The target is the bacterial plasmid maintenance system killer protein.

Target sequence: MHILYQTNWLKKACMNAAIARRLWGAPCAAKLAQRLDELEAAYVLADIRNLPGPKCHELAGSMSGMLSVHLSGGLRLVFEPADAIPPRKPDGGLDWTKVTAIRLLKVVDYH

Starting antibody Fv, with heavy chain (HC) and light chain (LC) each numbered sequentially: VH: QVQLVQSGAEVKKPGSSVKVSCKASGGDFSLAAIHWVRQAPGQGLEWIGRIFVRSGMTNYNQKFKGRATITADKSTSTAYMELSSLRSEDTAVYYCARGDSEVKSDLLYWGQGTLVTVSS VL: QIQLTQSPSSLSASVGDRVTITCSASSSDYPIYWYQQKPGKAPKAWIYYTSNLVSGVPSRFSGSGSGTDYTLTISSLQPEDFATYYCQQQNFRSATFGGGTKVEIK

Predicted complex (target, then binder):
Amino acid sequence: MHILYQTNWLKKACMNAAIARRLWGAPCAAKLAQRLDELEAAYVLADIRNLPGPKCHELAGSMSGMLSVHLSGGLRLVFEPADAIPPRKPDGGLDWTKVTAIRLLKVVDYH
Amino acid sequence: QVQLVQSGAEVKKPGSSVKVSCKASGGDFSLAAIHWVRQAPGQGLEWIGRIFVRSGMTNYNQKFKGRATITADKSTSTAYMELSSLRSEDTAVYYCARGDSEVKSDLLYWGQGTLVTVSS
Amino acid sequence: QIQLTQSPSSLSASVGDRVTITCSASSSDYPIYWYQQKPGKAPKAWIYYTSNLVSGVPSRFSGSGSGTDYTLTISSLQPEDFATYYCQQQNFRSATFGGGTKVEIK
């Protein structure tokens, strides 16, 4: 998929293993590298759905419309569809088979 | 310019192993995915597998899983493909290939190929 | 598992002919890549993402298709187009080549 970054700081942290290790620790930095390769290798978001490691799912509440993938411990990488109009199924849910671009937002600790 | 230079031709006996190298120059090797593809004489192209250099993540054609091992050394900008338990059917030209960050094509640049001959 | 069926396996045509090569995928609607290979040489990337020509590929080449059915078309065959053409598709876990189509000048 096409990967955008919400901030230059996040882009630098994702692209530089030393920065990621200082921010989130070595296990998380290693997983982040793997998640970025997985997300880039996917053609559509649906390709990630069935991978056991990422545990990709849609978020609720104040983060509704975002998704996350697992990093290490409770840490997750949060992102959103980058299409101008997020693609929808007939039932109104996000159509993962049509999402070809994402924007990375942040790394968060989710219990 | 991205360039891929492979190790020289090898002659191997059945049951042995071969390790082919692919030295990359140009571009950022640490951000590359390196693919391995072979072609038996008079036959088509056959994908063996790939490595994502950044994470070390690998994927293999199921036909080669358990026999093929793909690795990368960032310090030398070199990828390797090792094939074990060689058989006469493994006689082929082995290619490495990689993409370009500007163009969304994973097999844009190809090495010159390495002939591996398996004979008794 | 991706399976690609390329058709025909070989063809002969005259200079100036319109040539069409087909590639049928066994599964999901993913983009197709095309490669040209001449004898004794490494393959060359030719078409990426189904329809985009790699830089330097002549405009007489085109790619199209969706779902399971994809084509490479040469609008007016030239002597330098004598080669074998491979389609390729990949998903997250694997990649597969078609069996190839050998194009011979009649």

All structures and binding outcomes here come from prediction, and none has been measured.

Carrying LC D29L, the binder is probably stronger than the starting design, our first baseline. In CDR-L1, the aspartate only grazes target Y43, whereas leucine rests against target V44 and T97. These loop residues offer methyl groups, which plausibly suit a hydrocarbon better than a carboxylate. The swap joins the baseline.

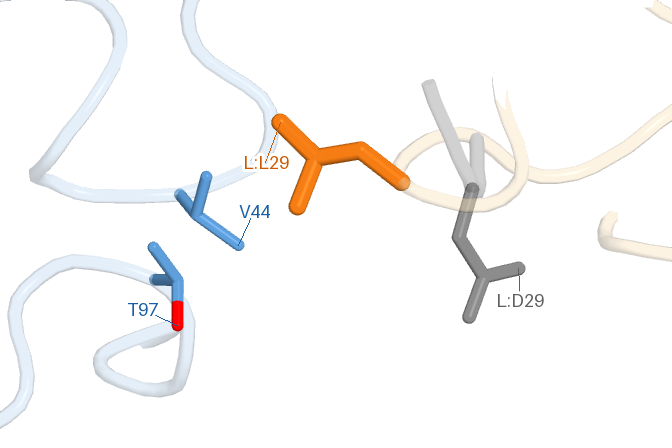
LC D29L, with the old side chain in gray, the new one in orange, and target V44 and T97 in blue. Only one of the repeated predictions is pictured each time, with dashes for its possible hydrogen bonds; the discussion ignores those that don't recur across predictions.

The next round modifies the binder through LC L29E, and its predicted affinity falls. Glutamate leaves target V44 and T97 and merely brushes Y43, much as aspartate does. LC F92 gains contact with target A42, but LC Y30 stops packing against target D47. With both acids ranking below it, leucine stays.

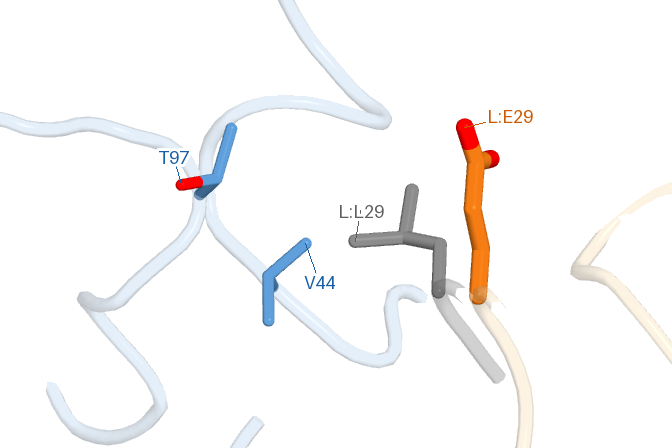
LC L29E beside target V44 and T97.

Set against the baseline, HC M57R/LC L29K is predicted to underperform by a wide margin. HC M57, in CDR-H2, lies against target D37 and E38, so a positive charge might seem a natural fit. Yet the variant cannot be placed reliably on the target, and we cannot divide the blame between the swaps. Neither is kept.

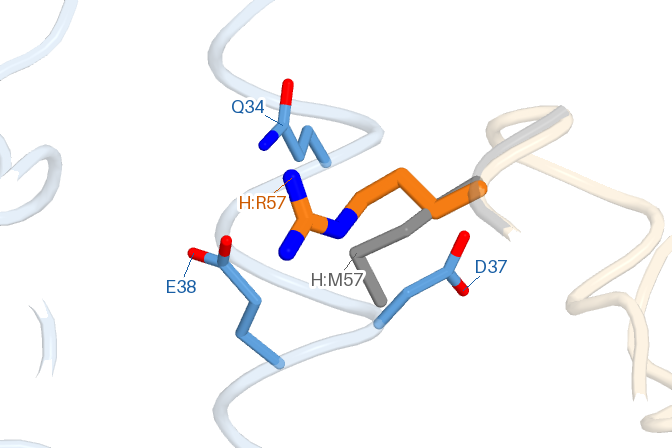
HC M57R near target Q34, D37 and E38, with the variant laid onto the baseline pose.

With LC F92D, the binder is probably far weaker than the baseline. This CDR-L3 phenylalanine covers target E38, A41 and L51, and with aspartate no trustworthy complex emerges. The swap likely strips cover from a nonpolar patch while bringing a negative charge close to target E38.

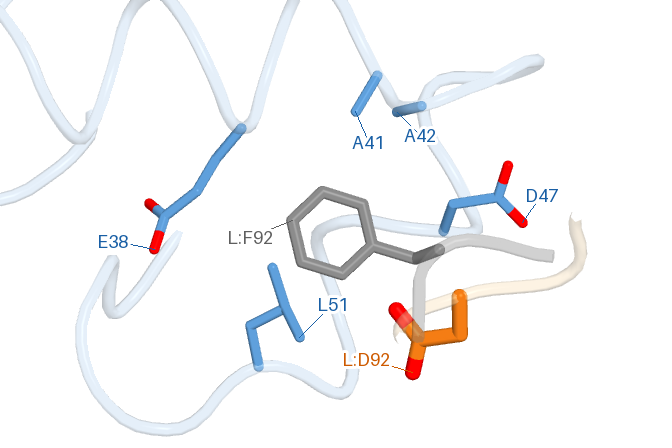
LC F92D among target E38, A41, A42, D47 and L51.

When HC K104H alters CDR-H3, computed affinity drops sharply. Both lysine and histidine touch H2 on a target strand, so the local contact does not explain the drop. The cost may lie farther off, where LC L29 loses target V44 and LC Y30 loses its packing against target D47. Lysine is retained.

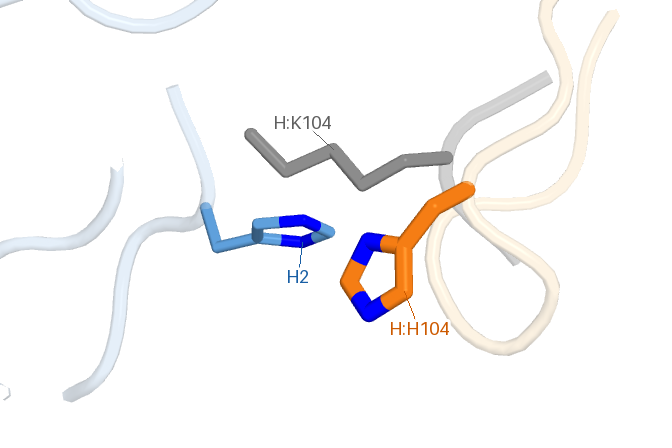
HC K104H beside target H2, with the old binder laid onto the new pose.

LC F92H stands far below the baseline in predicted binding. Histidine keeps target L51 and reaches D47, but gives up E38 and A41 on the helix. CDR-L1 also loosens: LC L29 leaves target V44, and LC Y30 loses both its hydrogen bond and its packing with target D47. A smaller, more polar ring appears to be a poor substitute here.

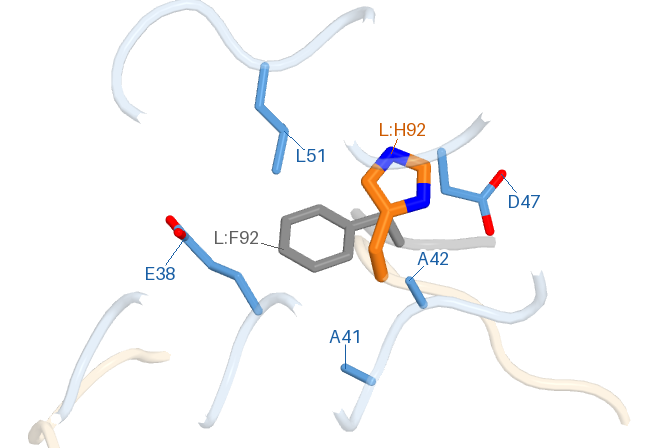
LC F92H with target E38, A41, A42, D47 and L51.

Carrying HC L31D, the binder is expected to be much weaker than the baseline. The CDR-H1 leucine leans on M15 in a target helix, while the aspartate variant has no dependable binding pose. A methionine offers little to repay the cost of pulling water from a carboxylate, which may be the reason.

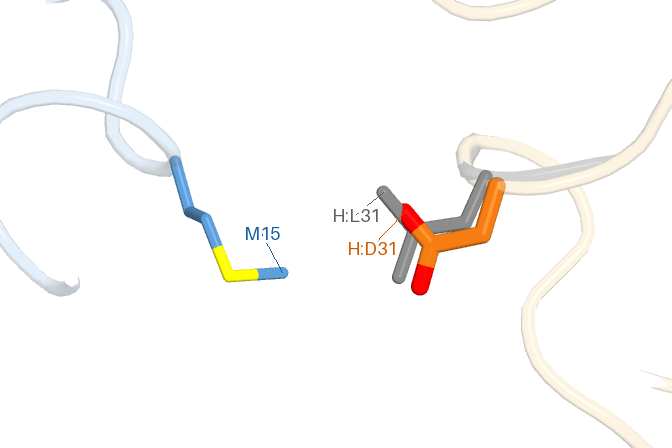
HC L31D next to target M15.

The binder now changes through LC L29I, and modelled affinity falls steeply. Isoleucine makes no lasting contact where leucine meets target V44 and T97. LC Y30 also lets go of target D47, and HC L31 of target M15. Isoleucine is leucine's isomer but branches nearer the backbone, so shape seems to matter as well as hydrophobicity.

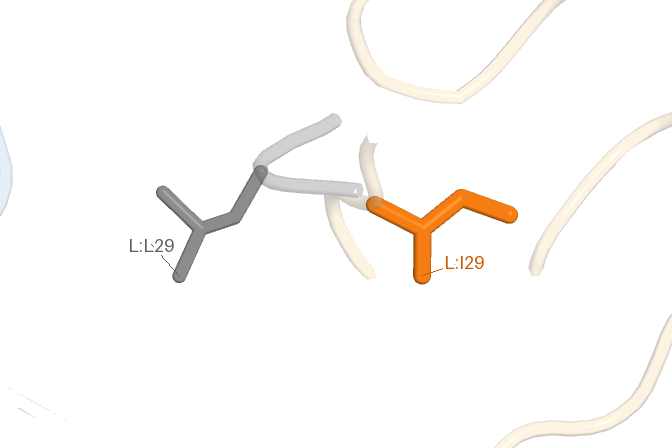
LC L29I, with the old binder laid onto the new pose and no target residue near enough to draw.

The pair HC L108H/LC F92I is predicted to outperform the baseline. LC I92 keeps the phenylalanine's contacts with target E38, A41 and L51 and adds A42 and D47, although LC L29 slips off target V44. HC position 108, in CDR-H3, has no stable target contact before or after. The contacts suggest that isoleucine fits this patch well, but neither swap is tested alone, so the credit belongs to the pair. Both enter the baseline.

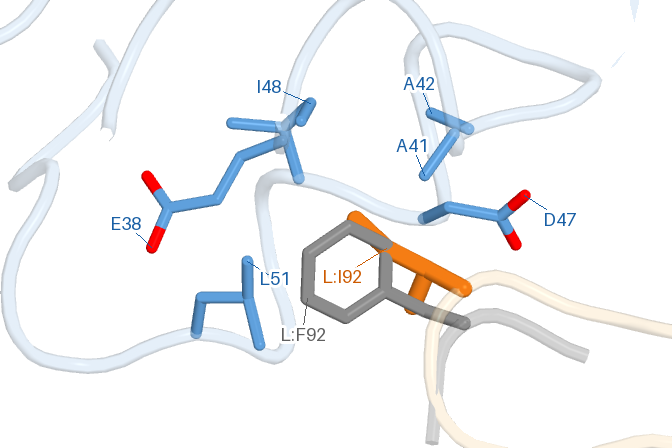
LC F92I among target E38, A41, A42, D47, I48 and L51.

With HC R54K, binding is probably far weaker than in this new baseline. The CDR-H2 arginine lies along target A33, L36 and D37 and forms salt bridges to both D37 and E40. Lysine preserves the charge, yet yields no convincing complex. Arginine's broad, flat guanidinium group can presumably span two carboxylates in a way that a single amino group cannot.

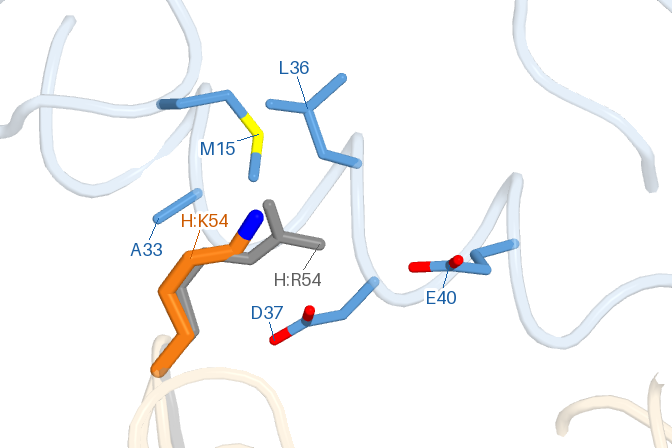
HC R54K with target M15, A33, L36, D37 and E40.

LC L29I is applied again, now to the updated baseline, and predicted affinity falls. Leucine here touches only target T97, and isoleucine holds no steady contact at all. Once more LC Y30 loses its hydrogen bond and packing with target D47, suggesting that LC position 29 helps to position its neighbour.

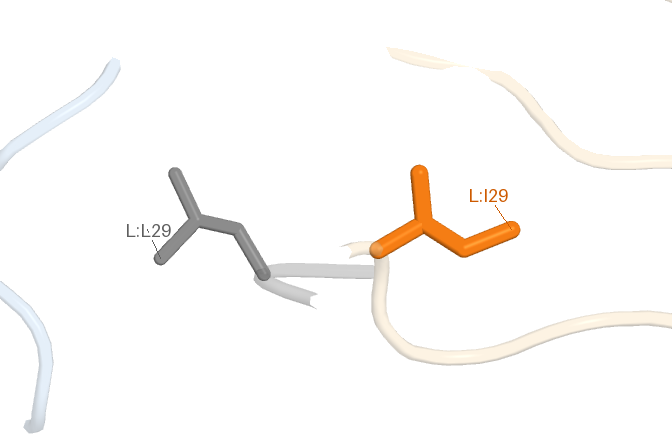
LC L29I, with the old binder overlaid on the new pose and no target residue within drawing range.

Compared with the baseline, HC L31F comes out ahead in computed binding. Phenylalanine meets target M15 just as leucine does, so the contacts alone do not account for the gain. Aromatic rings often pair favorably with methionine sulfur, and the broader surface may help. The swap is carried forward.

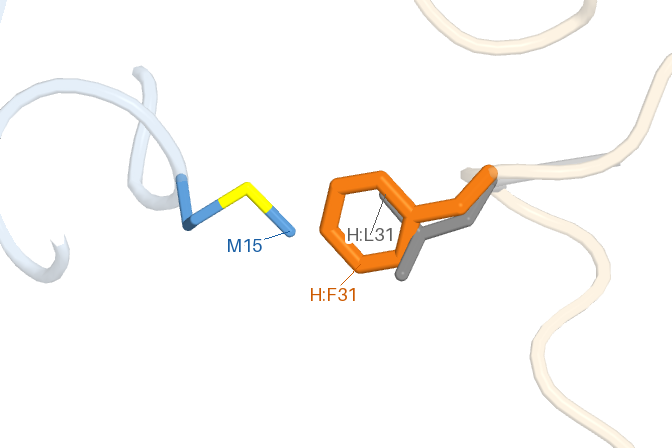
HC L31F next to target M15.

Carrying LC N91G, the design probably binds about as well as the baseline. Although it adjoins LC I92 in CDR-L3, this position has no persistent target contact as either asparagine or glycine. The side chain seems to contribute little, and the baseline keeps asparagine.

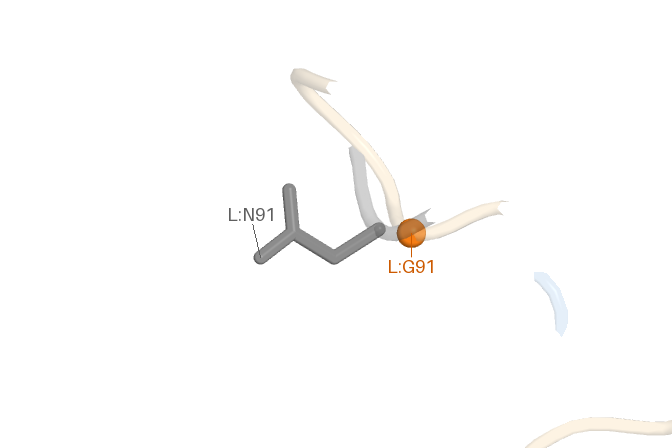
LC N91G, with no target residue close enough to show.

When HC F52W enlarges a ring in CDR-H2, expected affinity declines. Tryptophan retains target D37 and A41 and adds E40, while HC S55 gains packing against target D37. However, HC R54 loses its salt bridge to target E40. The larger ring plausibly crowds that charge pair, costing more than the added packing returns, and phenylalanine stays.

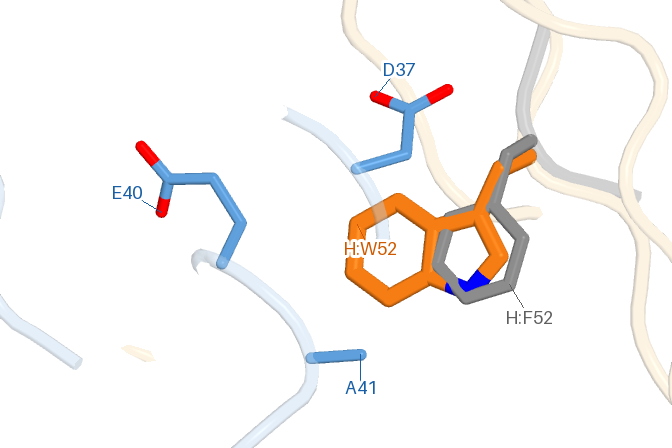
HC F52W against target D37, E40 and A41.

LC Y30R roughly matches the baseline in predicted binding. Tyrosine lies against target Y43 and D47 and hydrogen-bonds to the latter. Arginine replaces all of this with a salt bridge to target D47. The trade appears even, and tyrosine remains.

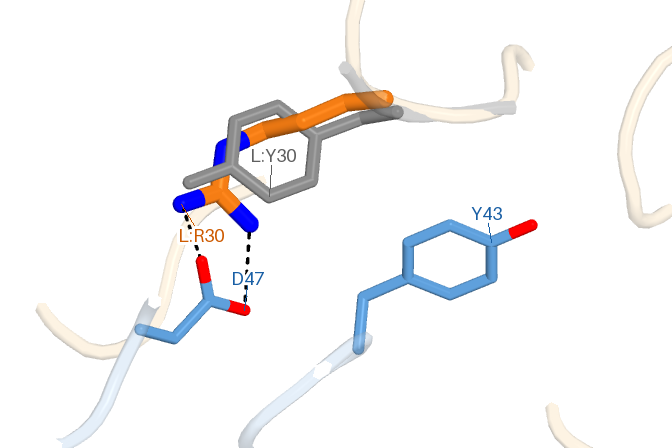
LC Y30R beside target Y43 and D47.

With HC M57R/LC S94P, the binder is likely much weaker than the baseline. The methionine rests on target Q34, D37 and E38, whereas arginine, in a different overall pose, touches L36 and forms a salt bridge with E40. LC position 94, in CDR-L3, has no steady contact either way, though proline could reshape the loop. Both variants containing HC M57R fare badly, but neither isolates it.

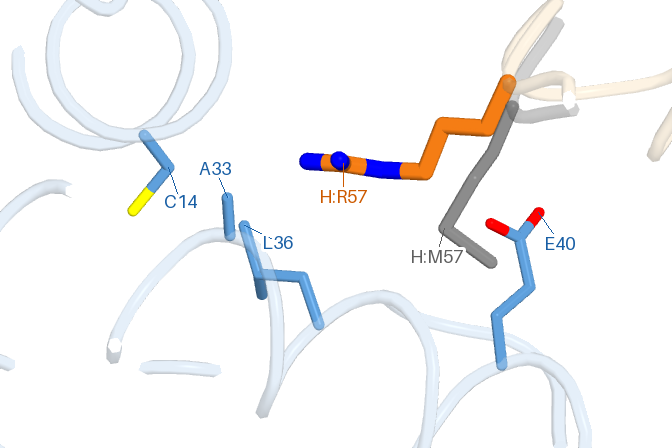
HC M57R near target C14, A33, L36 and E40, with the old binder laid onto the new pose.

The binder is modified through HC F31V/LC Y30H, and its modelled affinity holds about steady. Histidine keeps the hydrogen bond and packing with target D47, though not the contact with Y43. Valine loses target M15, and LC I92 loses target A41. The contacts do not explain why these losses cost so little, and one swap may offset the other. The baseline is unchanged.

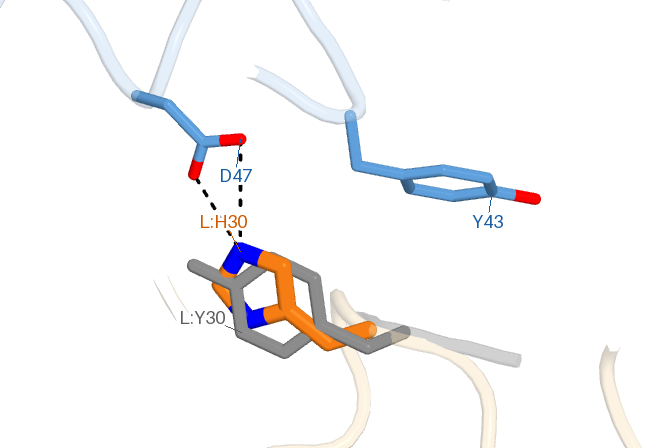
LC Y30H beside target Y43 and D47.

HC R54F/HC S55K is predicted to fall far short of the baseline, and no reliable pose is found. Phenylalanine cannot reproduce the arginine's salt bridges to target D37 and E40. Long lysine replaces a small serine that nestles against target A33 and Q34 and hydrogen-bonds to D37, including through the backbone. Either change could disrupt the fit, and neither is adopted.

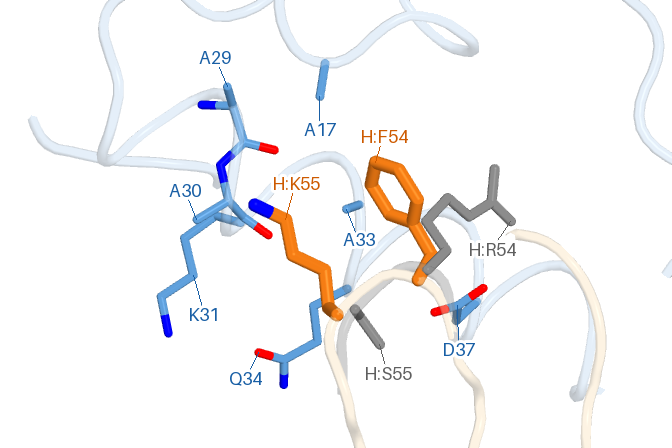
HC R54F/HC S55K near target A30, K31, A33, Q34 and D37, with the variant laid onto the baseline pose.

The best design overall carries HC L31F/HC L108H/LC D29L/LC F92I. It is predicted to bind far better than the start, and its interface is modelled with confidence.

Final design: VH: QVQLVQSGAEVKKPGSSVKVSCKASGGDFSFAAIHWVRQAPGQGLEWIGRIFVRSGMTNYNQKFKGRATITADKSTSTAYMELSSLRSEDTAVYYCARGDSEVKSDLHYWGQGTLVTVSS VL: QIQLTQSPSSLSASVGDRVTITCSASSSLYPIYWYQQKPGKAPKAWIYYTSNLVSGVPSRFSGSGSGTDYTLTISSLQPEDFATYYCQQQNIRSATFGGGTKVEIK

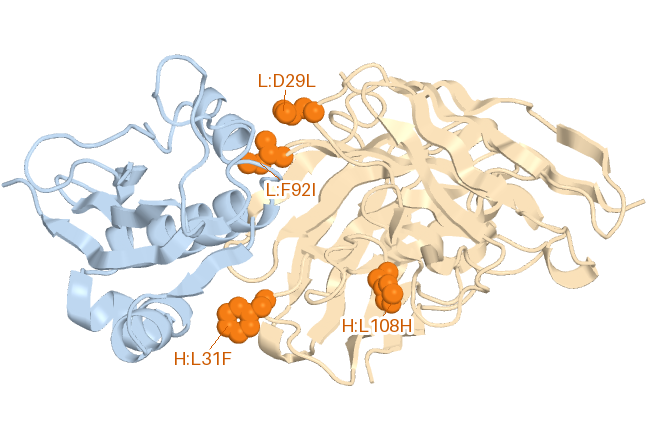
The whole final complex, with the target in pale blue, the binder in pale orange, and side chains that differ from the start as orange spheres.

Against this target, the predictions favor a CDR-H2 fitted closely to the acidic helix. That means arginine at HC 54 to bridge target D37 and E40, and phenylalanine in preference to tryptophan at HC 52. HC S55 and HC M57 complete that surface, though neither is varied alone. Beyond the helix, HC K104 hydrogen-bonds to target H2 in the final model and is preferred to histidine.

Around this polar core, the predictions favor nonpolar side chains of particular shapes: phenylalanine at HC 31 against target M15, leucine at LC 29 against target T97, and isoleucine at LC 92, introduced together with HC H108, over target A41, A42 and L51. LC 30 appears more tolerant, with each residue tried there able to engage target D47.

The swaps to avoid are acids at those three nonpolar sites, histidine at LC 92 and isoleucine at LC 29. Even lysine for HC R54 is strongly disfavored, so matching the target's charge appears insufficient without the geometry to go with it.